A glycine in a loop, with no side chain to cover its backbone, marks the site studied here on the FdxN element excision controlling factor protein from Cyanobacteriota. Beside that loop lies the target's N-terminal helix, a strip of hydrophobic residues edged with charged ones. The binder is a 112-residue nanobody. All structures and effects on binding described here are computed estimates, and none has been measured.

The target sequence is: MDKLNLYRELIQKLLTARAKLRSKSDPVESQTIFDTTKDHYQLVHVGWKDSSTRIYGCVLHIDIKDGKIWVQHDGTEDAIADQLVSEGVPKQDIVIAYHAPHVRQYTEFAVG

The starting nanobody is: EVQLVESGGGLVQAGGSLRLSCVASGITLENGWNAWYRQPPGNERDWVATIIVDETNYADSVKGRFTVSRDNAKNTLYLQMNSLEPEDTATYYCWDFLEEIWGQGTLVTVSS

This is the structural model for those sequences.
């Protein structure tokens, strides 16, 4: 199994686990949306919080691009990039894509 | 049955070296994703080192002192630990990403 296939497996496992953190009694759904062909991976919250409050939005958006994991959006309190590192993904294989390109050089993560 | 069995732990003086082994059965480690974690007394389990296919990555606290390697013929993961410090005292665990299994652990005690 090559490294990118292992990264695909990791990303799917992490987002699936995050989707399961919501209570089954919670009226708002957590949906995983995976395109393993083009390497786009999302976690979306969707539903009605109550009789009049609509919830719809992307919580996490991760791509595999140019041989690296690109974190395009992270709306969580526990940063997904830190979780990837704790799983042993080298920081140089992770791009914090929601940071502007010019600031990425000031971290240990990849520029692109 | 899938098993990971760690060995090689023991008592060692600061500055010393140990080599830990993790023998796998029921799975093949070659081209896999394997890691060493450690749990210091009274603390949470911390990531130490990872090998993904043939690429290695290390926690900052062990870089330059520890080396992870794999012997595919023996289906064994190794952790060479050099320049040991009292802070390295922990139970060390072998982990397999694809099967999501842990070994039983091997205790390393580093005396000052």
């Amino acid at each position: 199994m090559d490294k990118l296939n292992l990264y695909r497996e990791l990303i799917q496992k992490l987002l699936t686990a995050r989707a399961k953190l919501r209570s089954k009694s919670d009226p708002v759904e957590s949906q995983t949306i995976f395109d393993t062909t083009k390497d786009h991976y999302q976690l979306v919250h969707v539903g009605w919080k109550d009789s009049s409050t609509r919830i719809y939005g992307c919580v996490l958006h991760i791509d595999i691009k140019d041989g690296k994991i690109w974190v395009q959006h992270d709306g969580t309190e526990d940063a997904i990039a830190d979780q990837l590192v704790s799983e042993g993904v080298p920081k140089q294989d992770i791009v914090i894509a929601y940071h502007a390109p010019h600031v990425r050089q000031y971290t240990e993560f990849a520029v692109g | 049955e899938v098993q990971l069995v760690e060995s090689g732990g023991g008592l060692v003086q600061a500055g010393g070296s140990l080599r830990l082994s993790c023998v796998a059965s029921g799975i093949t480690l070659e081209n896999g994703w394997n890691a060493w974690y450690r749990q210091p007394p009274g603390n949470e389990r911390d990531w130490v080192a990872t090998i993904i296919v043939d690429e290695t990555n290390y926690a900052d606290s062990v870089k330059g002192r520890f080396t992870v390697s794999r012997d595919n013929a023996k289906n064994t993961l190794y952790l060479q630990m050099n320049s040991l410090e009292p802070e390295d005292t922990a139970t060390y665990y072998c982990w397999d990403f694809l099967e999501e299994i842990w070994g039983q652990g091997t205790l390393v005690t580093v005396s000052s």

Numbering is sequential along each chain and follows no antibody scheme. At the outset, the binder's Trp33 lies against target Leu6, Tyr7, Leu10, Glu87 and Val89. Its CDR3 meets the N-terminal helix, while its CDR2 and framework residues Tyr37 and Trp47 meet the stretch from Ser86 to Pro90. CDR2 also forms a salt bridge from Glu55 to target Lys3. Every replacement is made in the binder, on the running best, which is initially the starting design.

The first mutant changes asparagine 57 to histidine. This CDR2 asparagine hydrogen-bonds to the backbone of target Gly88 and rests on Pro90. The mutant is classed as affinity-reducing in prediction. No reliable pose emerges, perhaps because a ring cannot place its polar atoms where the amide does.

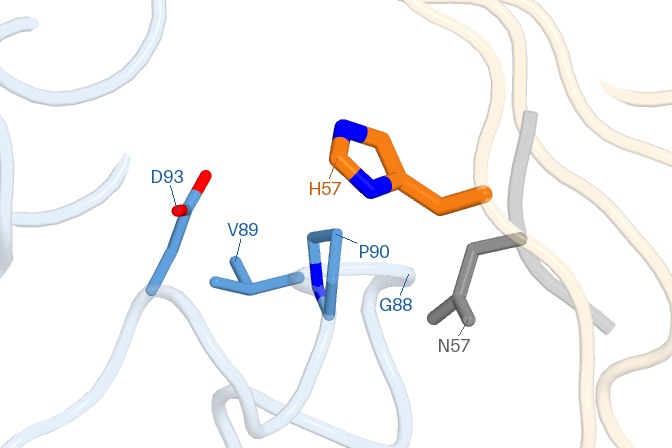
Asparagine 57 to histidine near target Gly88, Val89, Pro90 and Asp93, with the old side chain gray, the new one orange and target residues blue. Only one of the repeated predictions is pictured each time, with dashes for its possible hydrogen bonds; the discussion ignores those that don't recur across predictions.

The second changes glycine 32 to phenylalanine, at a CDR1 position that only grazes target Leu6. From what the model says, this likely diminishes binding. The complex is uncertain, and the loop may lack room for a ring or need glycine's flexibility.

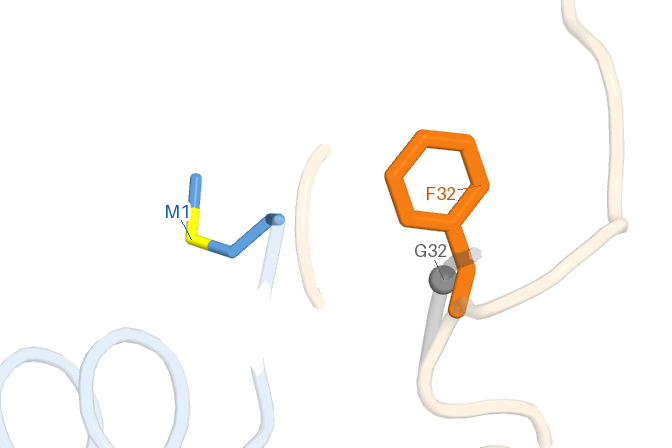
Glycine 32 to phenylalanine near target Met1.

The third changes asparagine 57 to leucine, at the contact with target Gly88 and Pro90. Predicted affinity is diminished versus the running best, and the binder cannot be placed with confidence. Leucine is close to asparagine in size but has no side-chain hydrogen bond to offer, which suggests that filling the space is insufficient.

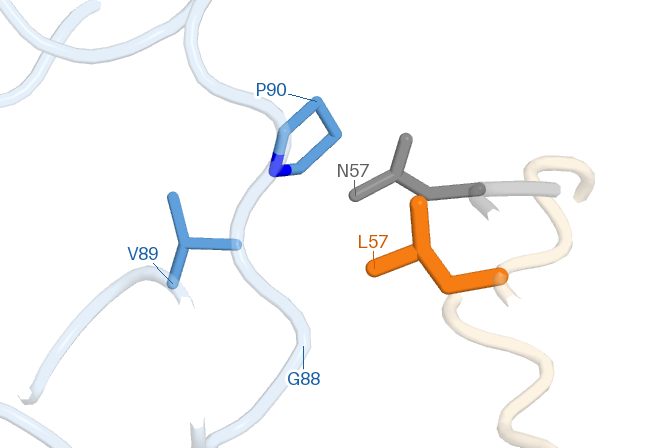
Asparagine 57 to leucine near target Gly88, Val89 and Pro90.

The fourth combines glycine 32 to leucine with leucine 98 to arginine. The glycine brushes target Leu6, and the CDR3 leucine lies on Met1 and Leu6. The computed classification is affinity-reducing, with no dependable pose. Either added bulk in CDR1 or a positive charge near target Lys13 could be responsible.

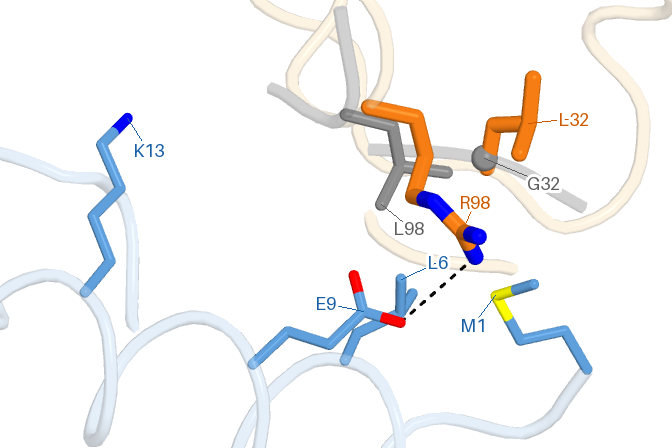
Leucine 98 to arginine and glycine 32 to leucine near target Met1, Leu6, Glu9 and Lys13.

The fifth pairs asparagine 57 to proline, at the bond to target Gly88, with glutamate 100 to aspartate, at a CDR3 salt bridge to target Lys13. According to the model, the pair likely weakens binding. The pose is unresolved. Proline removes the amide and aspartate shortens the reach to the lysine, but their effects cannot be separated.

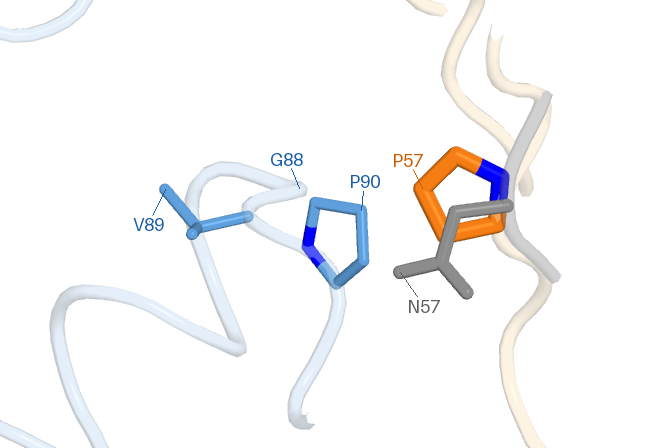
Asparagine 57 to proline near target Gly88, Val89 and Pro90.

The sixth changes asparagine 57 to arginine, again opposite target Gly88 and Pro90. Predicted affinity falls far below that of the running best, and no trustworthy complex forms. Arginine can donate hydrogen bonds, but is probably too long to reproduce this close approach to the backbone.

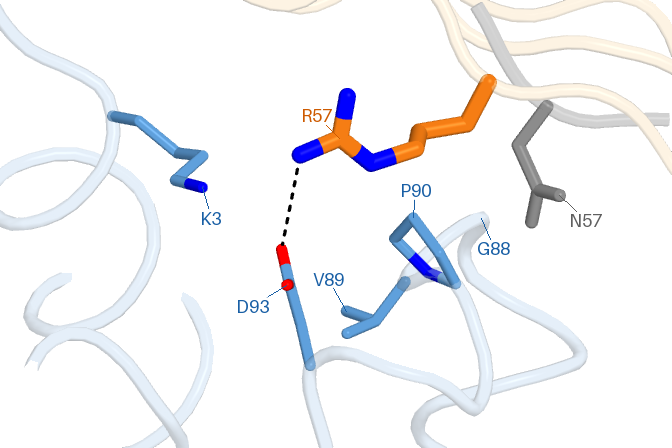
Asparagine 57 to arginine near target Lys3, Gly88, Val89, Pro90 and Asp93.

The seventh joins valine 53 to aspartate with asparagine 57 to aspartate. Within CDR2, the valine touches target Asp2 and Lys3, and the asparagine holds Gly88. The prediction classes this mutant as strongly affinity-reducing. Its placement is uncertain. Two new carboxylates might be repelled by target Asp2 and Asp93, and aspartate also lacks asparagine's hydrogen-bond donor.

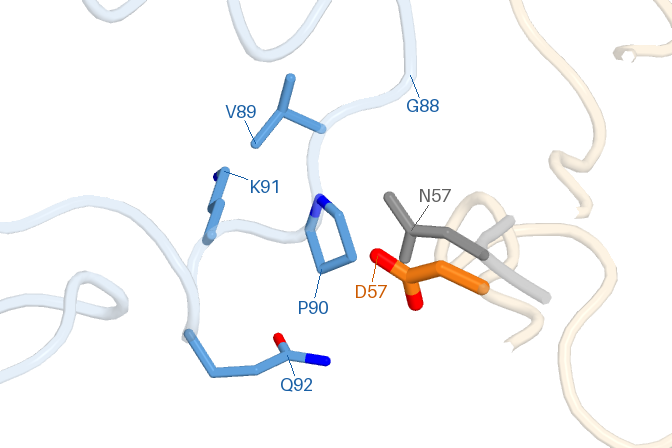
Asparagine 57 to aspartate near target Gly88, Val89, Pro90, Lys91 and Gln92.

The eighth changes phenylalanine 97 to leucine and glutamate 100 to tryptophan, both in CDR3. The phenylalanine contacts target Glu9, Leu10 and Lys13, and the glutamate pairs with Lys13. From what the model says, the combination likely enhances binding greatly, and it becomes the running best. Leu97 now sits on target Leu6 and Leu10, while Trp100 covers Leu10 and Lys13. In the framework, Tyr37 gains a hydrogen bond to target Glu87, and Trp47 reaches Ser86. Burying more of the hydrophobic helix face plausibly outweighs the lost salt bridge, although neither replacement can be credited alone.

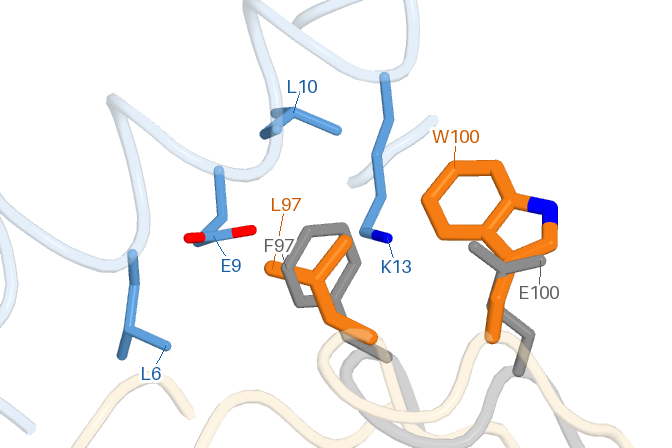
Phenylalanine 97 to leucine and glutamate 100 to tryptophan near target Leu6, Glu9, Leu10 and Lys13.

The ninth combines valine 53 to glycine with asparagine 57 to lysine. The valine now touches only target Asp2, while the asparagine still meets Gly88 and Pro90. Modelled affinity is greatly diminished versus the running best, with no credible pose. Loss of the amide would fit the earlier mutants at position 57, though glycine may also loosen CDR2.

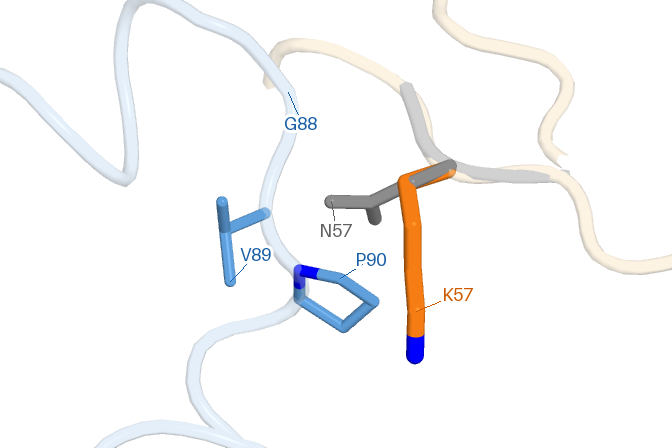
Asparagine 57 to lysine, laid onto the earlier design's pose, near target Gly88, Val89 and Pro90.

The tenth changes valine 53 to lysine alone, at the contact with target Asp2. It is classed as strongly affinity-reducing in prediction. No settled pose appears, despite the neighbouring acid. So modest a contact does not explain the loss, and the valine may instead help to shape its own loop.

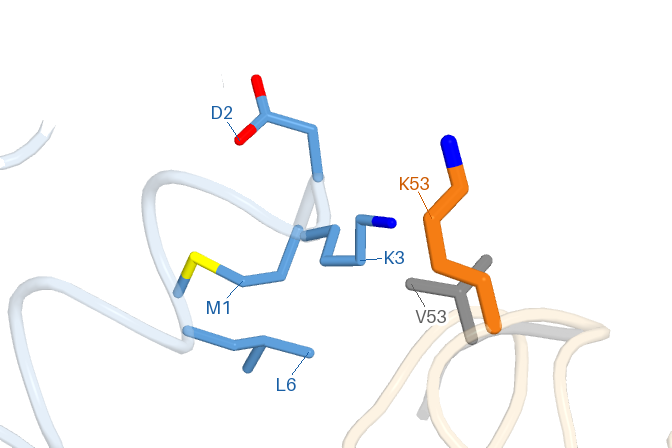
Valine 53 to lysine near target Met1, Asp2, Lys3 and Leu6.

The eleventh changes asparagine 57 to glycine, removing the side chain that meets target Gly88 and Pro90. The model indicates that this likely weakens binding severely. Gly57 makes no lasting contact, and a new backbone-to-backbone hydrogen bond from binder Asn31 to target Met1 does not compensate. Since glycine cannot crowd the site, the amide itself appears to matter.

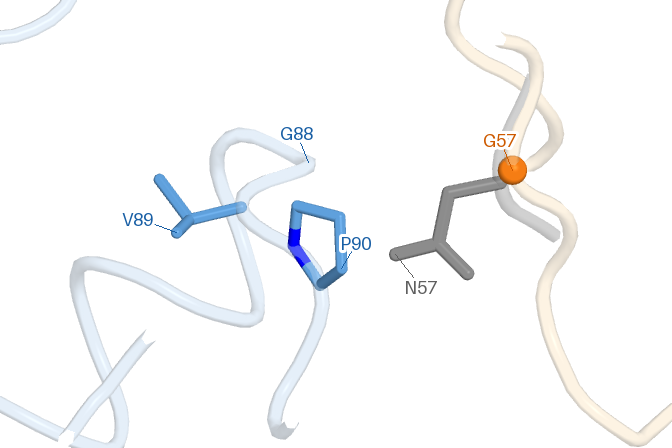
Asparagine 57 to glycine near target Gly88, Val89 and Pro90.

The twelfth changes leucine 97 to asparagine, where the binder leans on target Leu6 and Leu10. Expected affinity drops far below that of the running best, and the docking becomes unreliable. An amide pressed against two leucines would probably give up water without finding a polar partner.

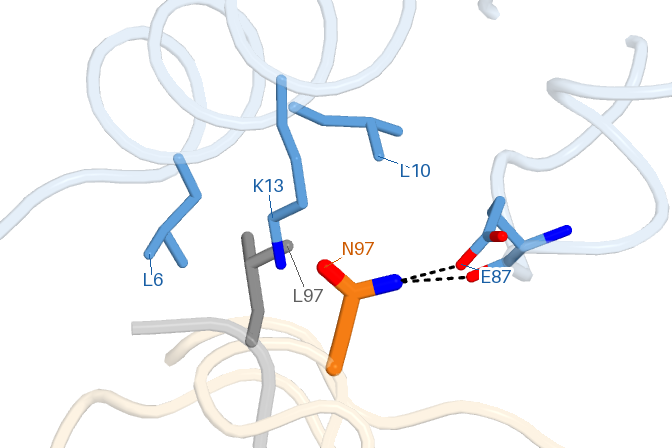
Leucine 97 to asparagine near target Leu6, Leu10, Lys13 and Glu87.

The thirteenth changes tryptophan 33 to arginine. This CDR1 ring nests among target Leu6, Tyr7, Leu10 and Val89. The computed classification is strongly affinity-reducing, and no convincing complex results. The likely cause is the replacement of an aromatic ring by a charge in the most hydrophobic part of the site.

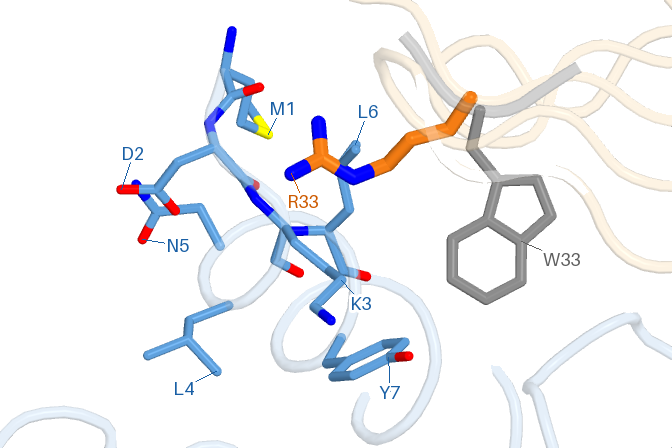
Tryptophan 33 to arginine, laid onto the earlier design's pose, near target residues Met1 through Tyr7.

The fourteenth changes leucine 98 to serine, at the CDR3 contact with target Met1 and Leu6. From what the model says, this likely enhances binding, and it is carried into the running best. Ser98 and Leu97 both gain backbone hydrogen bonds to target Lys13, and Leu97 also reaches Glu9. Because the new bonds use the binder's main chain, the smaller residue may act by letting CDR3 settle against the helix.

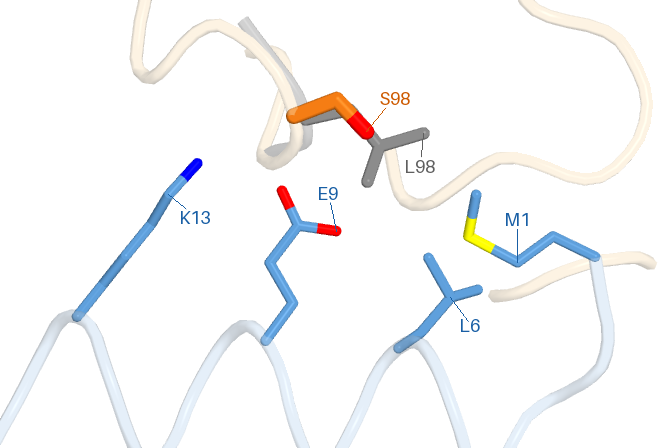
Leucine 98 to serine near target Met1, Leu6, Glu9 and Lys13.

The fifteenth changes threonine 50 to tryptophan, at a CDR2 position resting on target Gly88. Predicted affinity is greatly diminished versus the running best, and the pose is left in doubt. The target's glycine allows a close approach, which presumably leaves no room for an indole.

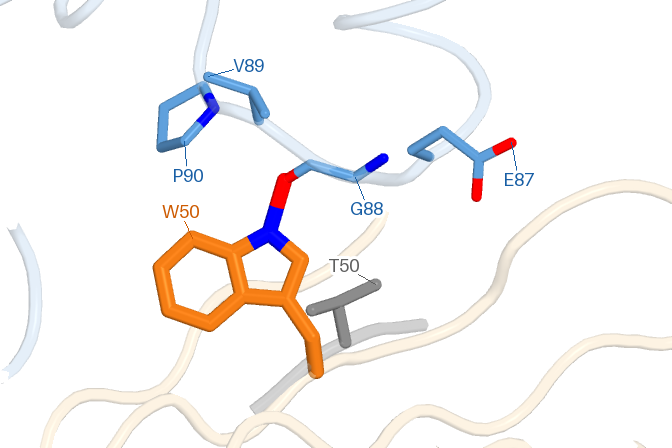
Threonine 50 to tryptophan near target Glu87, Gly88, Val89 and Pro90.

The sixteenth changes tryptophan 33 to phenylalanine, amid target Leu6, Tyr7, Leu10 and Val89. It is classed as affinity-enhancing in prediction and becomes the running best. Phe33 keeps all four contacts, and binder Thr50 gains a hydrogen bond to the backbone of target Glu87. The smaller ring seems to preserve the hydrophobic packing while letting CDR2 draw closer.

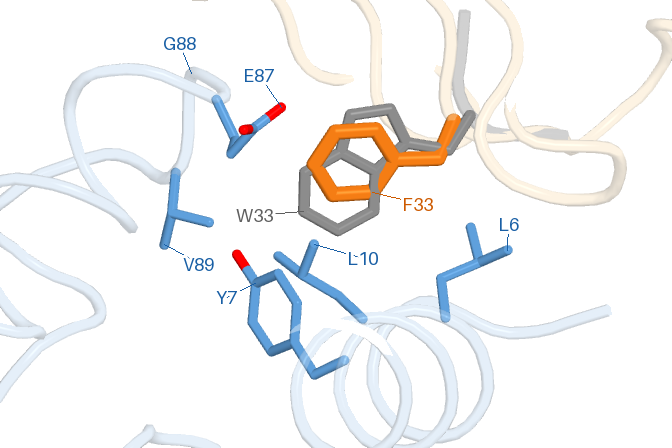
Tryptophan 33 to phenylalanine near target Leu6, Tyr7, Leu10, Glu87, Gly88 and Val89.

The seventeenth pairs asparagine 57 to aspartate, opposite target Gly88 and Pro90, with tryptophan 100 to histidine, over target Leu10 and Lys13. According to the model, the pair likely diminishes binding greatly. No firm pose is found. The lost donor and the smaller, more polar ring could each contribute.

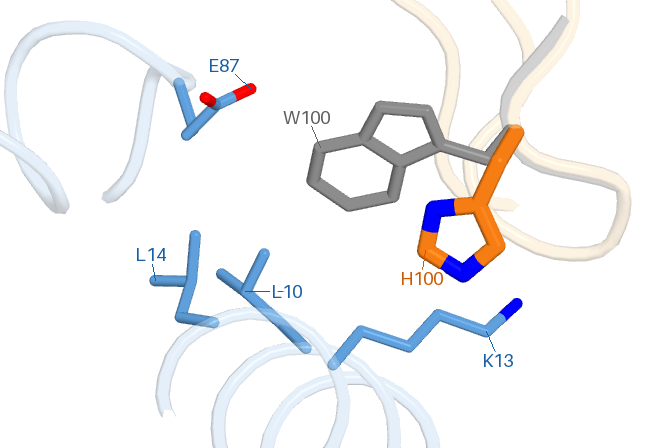
Tryptophan 100 to histidine, laid onto the earlier design's pose, near target Leu10, Lys13, Leu14 and Glu87.

The best design overall is the sixteenth mutant, which carries Phe33, Leu97, Ser98 and Trp100. Its modelled interface is confident, and it is predicted to bind far better than the starting nanobody.

Its sequence is: EVQLVESGGGLVQAGGSLRLSCVASGITLENGFNAWYRQPPGNERDWVATIIVDETNYADSVKGRFTVSRDNAKNTLYLQMNSLEPEDTATYYCWDLSEWIWGQGTLVTVSS

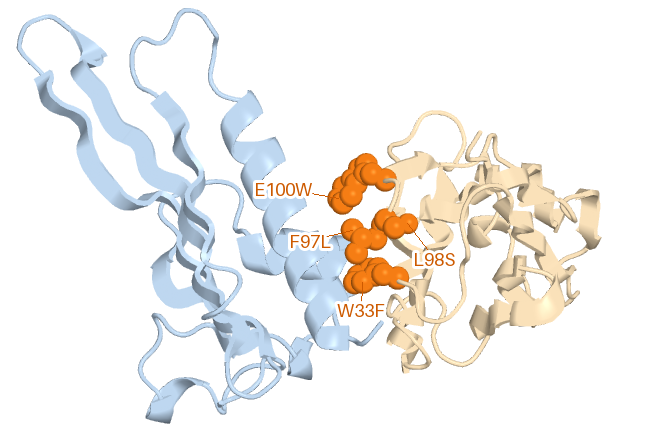
The whole final complex, with the target pale blue, the binder pale orange and the side chains that differ from the start as orange spheres.

On the target's helix, the predictions favor hydrophobic side chains of fitting size. Binder position 33 does best with phenylalanine among target Leu6, Tyr7, Leu10 and Val89. Leucine at 97 and tryptophan at 100, favored as a pair, extend the cover over Leu10 to Lys13. A small serine at 98 goes with hydrogen bonds from the CDR3 backbone to that lysine.

At the target's glycine loop, the predictions favor compact polar residues that bond to the backbone: the binder's Asn57 at Gly88 and Thr50 at Glu87, supported by Tyr37 and Trp47 around Ser86. Every mutant lacking Asn57 is predicted to bind less well. The predictions also favor keeping the binder's Gly32 and Val53, and they weigh against bulk at 50, a charge at 33 and a polar side chain at 97.